The target is a nucleotidyltransferase, or possibly one domain of it, from an unclassified Candidatus Dependentiae bacterium. The site is a mostly helical surface of mixed hydrophobic, polar and charged residues, bordered by loops.

Target sequence: MMKQDLKLVFDQLDHALTRLEEAVLQPKSQSRVEVDGTIQRFEFCIELFWKVLKKKLFDEYGIEVSGPKKVMQQAYASKLINDEKIWLKMLDDRNLTSHTYDEELADEIYHNIKKYVPFLRTELQQILLKNDEK

The starting design is a 71-residue minibinder with two helices: SLEEKFVKAFKEFERLEDQIFAFARHHHHHHHHHEDELQSLQHKNNEIFRQLLRLLDEMDDEDEEKKKHHH

Backbone model:
């Protein structure tokens, strides 16, 4: 059974990821506004993911870590997530979007997000599956 | 509570996002006339996004305080 406070954040993460999936499924070229909005949805998903993982590490393993990079590294070591390199790349992309106005960089990150989205969905399903077994 | 504030802010964020995406898809070829509306929506959306990030940090800080009281 999922704890009540963790369930709240999981529900919000699943919903946020669904909306990100919708944004990247647009069939035609997207306006600058839609690209920027999609990147913002991605940033939010990554924030929620590392907060969920931080809570699971403490609740299930008694592991206390701070900061998104350390959380992802420890979550990988604890087998809560797969492919540490992809997760760290996603954190780098999130950080770049908050500090740079550069259309080429934004377009590159947007294209990366399209590849990240299926991976994120699979990871969330795996995290939820392990949570349900407890 | 912080959780109630978070859920409320998240719903408002989604509402503003829907308006922004609908605006961009509907007006992208005649957009000069509507630029002020889009900028106002984007400003409000950015404010709520930052509020969401602050609420996540506050909820995380609250959990850390509880940990200190349990050892």
């Amino acid at each position: 059974m999922m704890k009540q406070d963790l369930k709240l954040v999981f529900d919000q993460l699943d919903h946020a990821l669904t909306r990100l999936e919708e944004a990247v499924l647009q069939p035609k070229s997207q306006s600058r506004v839609e690209v920027d909005g999609t990147i913002q949805r991605f940033e939010f998903c990554i924030e929620l993911f590392w907060k969920v993982l931080k809570k699971k590490l403490f609740d299930e393993y008694g592991i206390e870590v701070s900061g998104p990079k350390k959380v992802m590294q420890q979550a990988y070591a604890s087998k809560l997530i797969n492919d540490e390199k992809i997760w760290l790349k996603m954190l780098d992309d999130r950080n770049l979007t908050s500090h740079t106005y550069d259309e080429e960089l934004a377009d590159e990150i947007y294209h990366n997000i399209k590849k990240y989205v299926p991976f994120l969905r699979t990871e969330l399903q795996q995290i939820l599956l392990k949570n349900d077994e407890k | 509570s912080l959780e109630e504030k978070f859920v409320k802010a998240f719903k408002e964020f989604e509402r503003l996002e829907d308006q922004i995406f609908a605006f961009a898809r509907h007006h992208h070829h005649h957009h000069h006339h509507h630029e002020d509306e889009l900028q106002s929506l984007q400003h409000k959306n950015n404010e709520i996004f930052r509020q969401l990030l602050r609420l996540l940090d506050e909820m995380d800080d609250e959990d850390e305080e509880k940990k200190k009281h349990h050892h």

All structures and binding effects here are computed, not measured. Each candidate carries binder mutations and is compared with the parent, the best design so far.

## Candidate 1

Problem: Is Val7Arg with Gln42Asn a predicted downgrade from the parent?

Solution: Yes, a downgrade. Binder Val7 grazes target Leu8 and Gln12, and binder Gln42 grazes target Val33. The candidate has no reliable pose, so contacts cannot explain the loss.

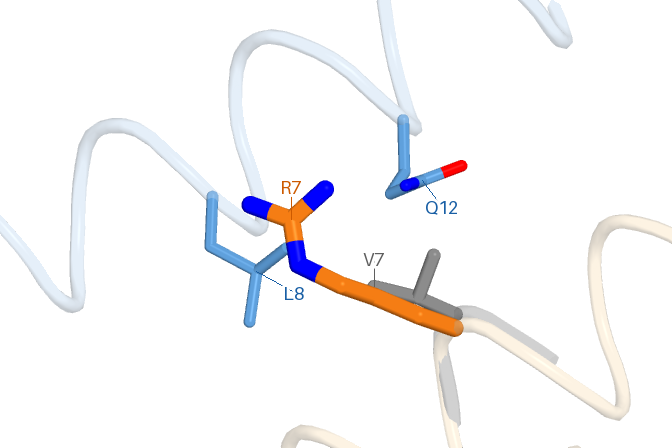
Val7Arg near target Leu8 and Gln12, with the old side chain gray, the new orange and the target blue. These views use one predicted model apiece and draw its polar contacts as dashes; the discussion ignores those that don't recur across predictions.

## Candidate 2

Problem: Is predicted binding preserved, improved or reduced by Glu3Tyr, Glu17Lys and Asn45His?

Solution: Greatly reduced, with no dependable pose. In the parent, Glu3 touches target Leu8, Asn45 hydrogen-bonds to target Gln40, and Glu17 pairs with target Arg19 and Arg41. Those arginines plausibly repel a lysine.

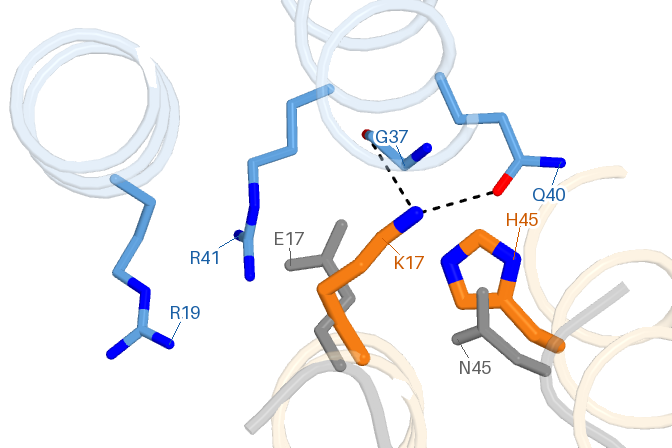
Glu17Lys and Asn45His with target Arg19, Gly37, Gln40 and Arg41.

## Candidate 3

Problem: Do Val7Ile, Ile20Met and Phe49Val give a tighter or looser modelled binder?

Solution: Much looser, and the pose is uncertain. Binder Val7 and Ile20 make only glancing contacts, but Phe49 lies against target Gln40 and Phe44. Valine may be too small to replace that ring.

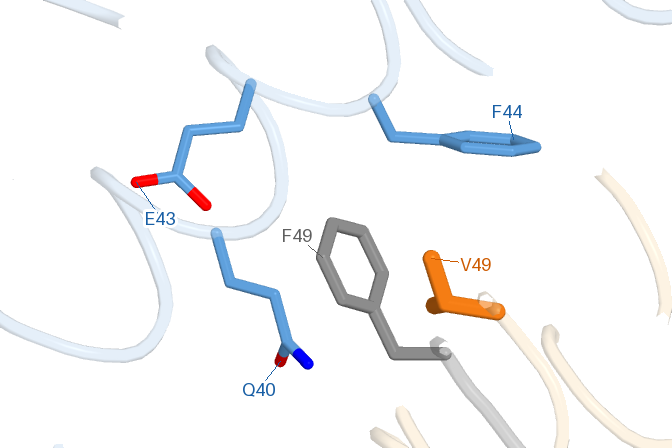
Phe49Val with target Gln40, Glu43 and Phe44.

## Candidate 4

Problem: Predict the effect of Glu65Arg and Lys67Arg on complex formation.

Solution: It is predicted to be favoured, and this becomes the parent. Binder position 65 makes no lasting contact either way. On the second helix, Arg67 keeps lysine's packing against target Phe58 and adds a salt bridge to target Glu64, perhaps through its longer reach.

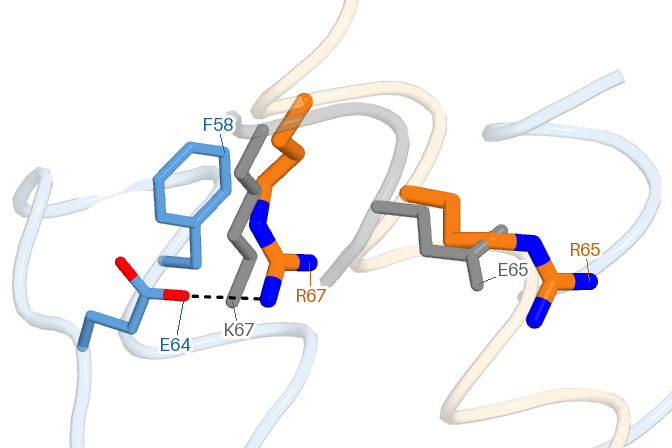
Lys67Arg and Glu65Arg with target Phe58 and Glu64.

## Candidate 5

Problem: Should Phe13Trp, Phe21Tyr and Glu64Asp be considered a predicted downgrade?

Solution: No, an upgrade, and all are carried forward. On the first helix, Phe13 only packs against target Gln40; the larger Trp13 also hydrogen-bonds to it and reaches target Arg41 and Phe44. Tyr21 keeps target Glu34 but trades Ala23, Gly37 and Arg41 for Gln26. Binder residue 64 exchanges repulsion from target Glu64 for a salt bridge to target Lys54, though Arg67 loses its new bridge. Credit cannot be divided.

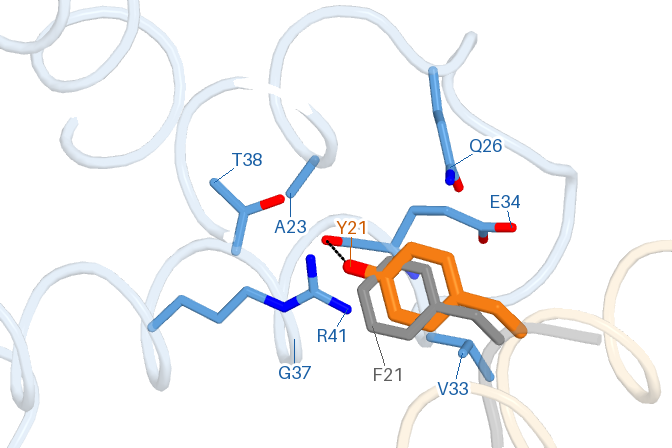
Phe21Tyr with target residues including Gln26, Glu34 and Arg41.

## Candidate 6

Problem: Is binding expected to be preserved, improved or reduced after Glu14Gln, Leu56Trp and Asp57Thr?

Solution: Sharply reduced, with no trustworthy pose. Neutral replacements cannot form the salt bridges from Glu14 to target Arg19 and from Asp57 to target Lys51. Tryptophan may also crowd the spot where Leu56 meets target Glu47, Leu48 and Lys51.

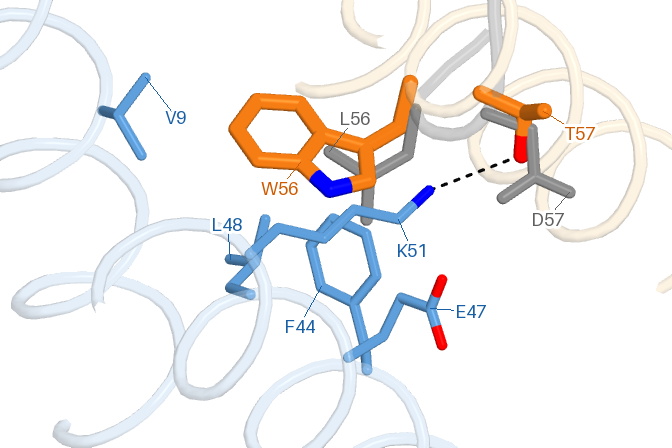
Leu56Trp and Asp57Thr with target residues including Glu47, Leu48 and Lys51.

## Candidate 7

Problem: With Glu3Tyr, His28Arg and Lys68Arg, is predicted binding tighter or looser?

Solution: Neither, and the parent stays. Tyr3 adds target Val9 to the Leu8 contact, the previously idle loop position 28 pairs with target Glu34, and binder position 68 stays unengaged. The new contacts bring no clear gain. Tolerance of Tyr3 here suggests that candidate 2 suffered from its other mutations.

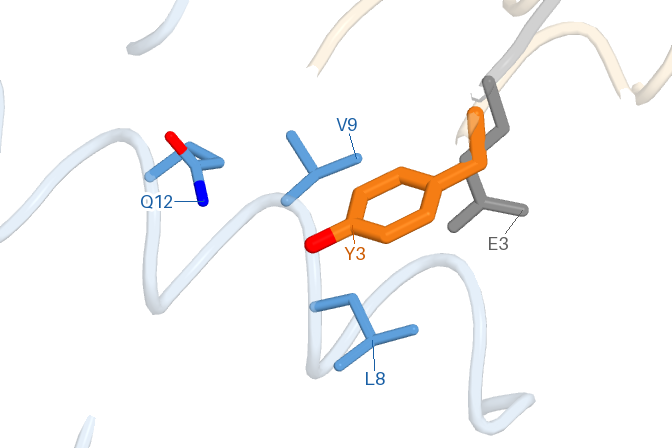
Glu3Tyr with target Leu8, Val9 and Gln12.

## Candidate 8

Problem: Predict how Val7Leu, His28Glu and His34Phe affect complex formation.

Solution: The prediction favours it, making this the parent. Leu7 packs against target Leu8 and Gln12, where valine only brushed Gln12. Neither histidine had a stable contact, whereas Glu28 hydrogen-bonds to target Ser31 and the Gln30 backbone, and Phe34 rests on Ser31. Fuller packing and a hold on this target loop may both help.

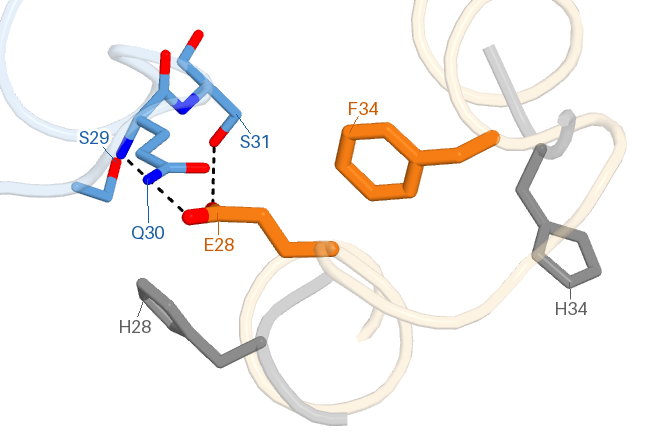
His28Glu and His34Phe with target Ser29, Gln30 and Ser31, the old binder laid onto the new pose.

## Candidate 9

Problem: Do Glu14Asp, Met59Ser and Asp63Ala amount to a computed downgrade?

Solution: No, essentially a lateral move, and not kept. Asp14 preserves the bonds to target His15 and Arg19 and also pairs with target Arg41, so either acid seems to serve. Ser59 gives up a faint touch on target Leu8, while Ala63 removes a like charge near target Asp5.

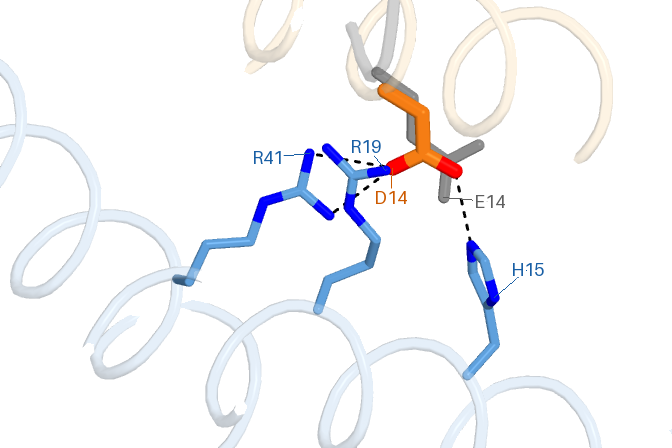
Glu14Asp with target His15, Arg19 and Arg41.

## Candidate 10

Problem: Is modelled binding preserved, improved or reduced following Glu14Tyr, Tyr21Phe and Lys66Glu?

Solution: Reduced. Tyr14 still lies against target His15 and Arg19 but loses the hydrogen bonds and salt bridge that both acids make, the likeliest cause. Phe21 keeps tyrosine's contacts and adds target Val33, while Glu66 just reaches target Met2.

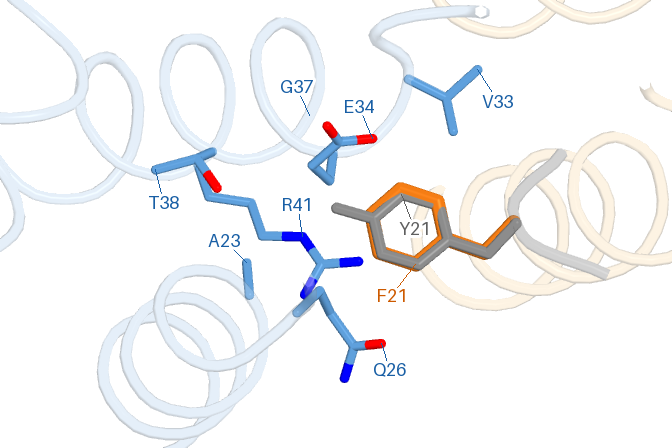
Tyr21Phe with target residues including Gln26, Val33 and Glu34.

## Candidate 11

Problem: Should Tyr21Asn, Gln42Lys and Arg67Gln bind more tightly or more loosely?

Solution: More loosely, by prediction. The small Asn21 loses the ring's packing against target Gln26 and Glu34. Gln67 still touches target Phe58, and Lys42 turns a slight contact with target Asp36 into a salt bridge. The lost ring probably outweighs that gain.

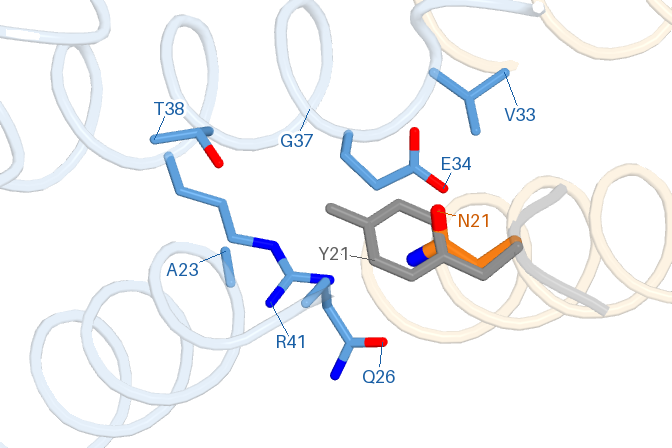
Tyr21Asn with target residues including Gln26, Val33, Glu34 and Arg41.

## Candidate 12

Problem: Predict the outcome of Phe6Glu, Asp57Leu and Asp63Gly for the complex.

Solution: Its formation is predicted to be disfavoured. Glu6 hydrogen-bonds to target Gln12 but abandons phenylalanine's packing there and on target Phe44, and neighbouring binder residues lose contacts too. Leu57 drops the bridge to target Lys51. Gly63 removes the repulsion from target Asp5, apparently too little to compensate.

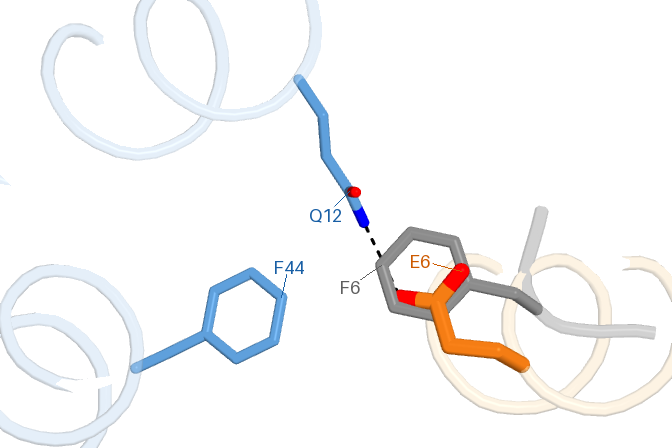
Phe6Glu with target Gln12 and Phe44.

## Candidate 13

Problem: Is the combination of Phe10Ile, Glu17Gln and Asp57Asn a predicted downgrade?

Solution: No, an upgrade and the new parent. Ile10 keeps target Gln12 and Phe44 while releasing His15 and Ala16. Gln17 replaces a salt bridge to target Arg41 with hydrogen bonds to Gln40 and Arg41. Asn57 holds target Lys51 by a hydrogen bond instead of a salt bridge, ending the repulsion from target Glu47, and binder Asp60 gains bridges to target Lys51 and Lys55. Neutral amides may suit these polar patches, though no mutation is tested alone.

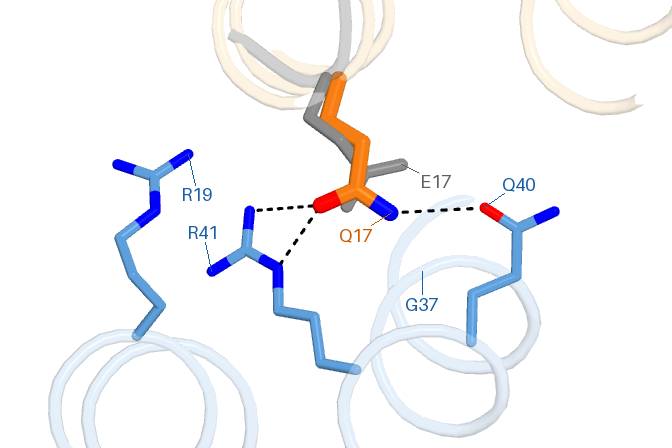
Glu17Gln with target Arg19, Gly37, Gln40 and Arg41.

## Candidate 14

Problem: Do Phe49Arg and Arg67Glu preserve, improve or reduce predicted binding?

Solution: They reduce it. Arg49 pairs with target Glu43 but leaves target Phe44, again suggesting that the ring matters. In this parent, Arg67 bridges to target Asp5 and Asp59; Glu67 pairs with target Lys55 instead and sits unfavourably near Asp59.

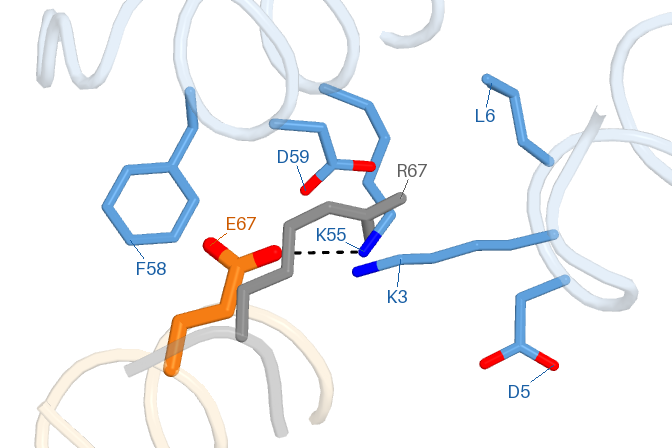
Arg67Glu with target residues including Asp5, Lys55, Phe58 and Asp59.

## Candidate 15

Problem: Is the Arg25Gln, Leu56Gly and Arg67Gly variant expected to be tighter or looser?

Solution: Looser. Binder position 25 stays marginal near target Pro27. Gly56 loses leucine's packing on target Glu47, Leu48 and Lys51, and Gly67 forfeits arginine's salt bridges and scarcely meets target Phe58. Glycines may also destabilise the helix.

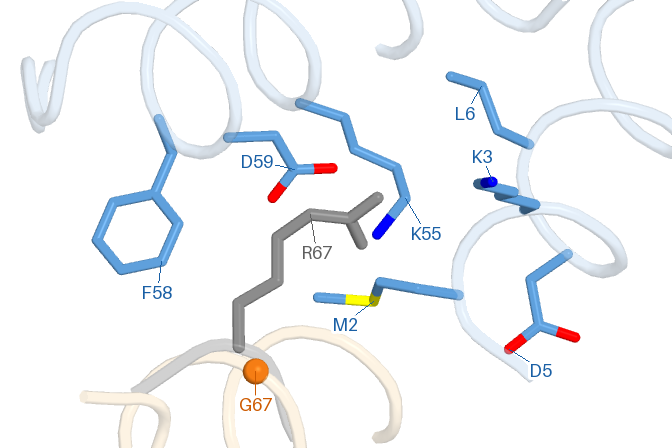
Arg67Gly with target residues including Asp5, Lys55, Phe58 and Asp59.

## Candidate 16

Problem: Predict the effect of His32Pro, Asn45Val and Met59Leu on complex formation.

Solution: It is predicted to be essentially unaffected, so the parent stands. Binder position 32 remains out of contact. Val45 loses the hydrogen bond to target Gln40, and Leu59 loses the packing on target Leu8, suggesting that neither contact is essential.

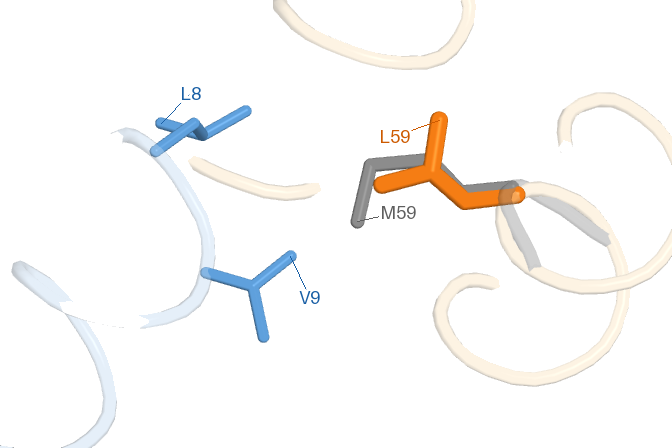
Met59Leu with target Leu8 and Val9.

## The resulting design

The best design is candidate 13, which also inherits the mutations of candidates 4, 5 and 8. It has a confidently modelled interface and is predicted to bind far better than the start.

Final sequence: SLEEKFLKAIKEWERLQDQIYAFARHHEHHHHHFEDELQSLQHKNNEIFRQLLRLLNEMDDEDDRKRKHHH

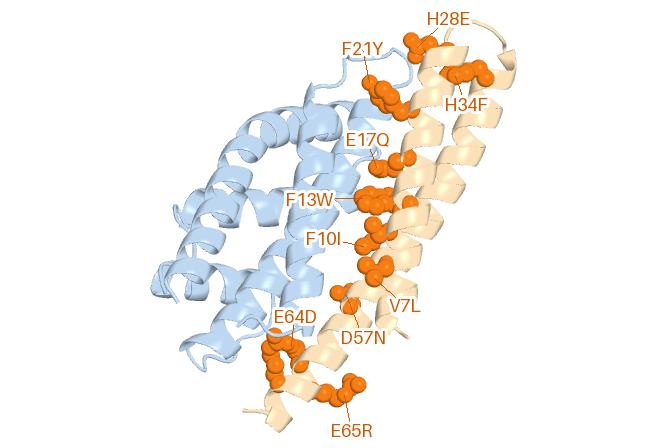
The final complex, target pale blue and binder pale orange, with side chains that differ from the start as orange spheres.

## What this target wants

Because the mutations come in groups, preferences at single positions are inferences. The predictions favour hydrophobic cover for target Phe44, supplied by binder Phe6, Ile10, Trp13 and Phe49. They also favour leucine at binder positions 7 and 56, against target Leu8 and Leu48 respectively, and an aromatic ring at 21, near target Val33 and Glu34.

Around this core, they favour an acid at binder position 14 for target His15 and Arg19, and amides at 17 and 57 for target Gln40, Arg41 and Lys51. Acids at binder positions 60 and 64 meet the target's lysines, while arginine at 67 packs on target Phe58 and pairs with nearby acids.

They disfavour lysine at 17, loss of the acid at 14, small or charged replacements for the interface rings, and glycine or tryptophan at 56. An added salt bridge does not appear to repay lost packing.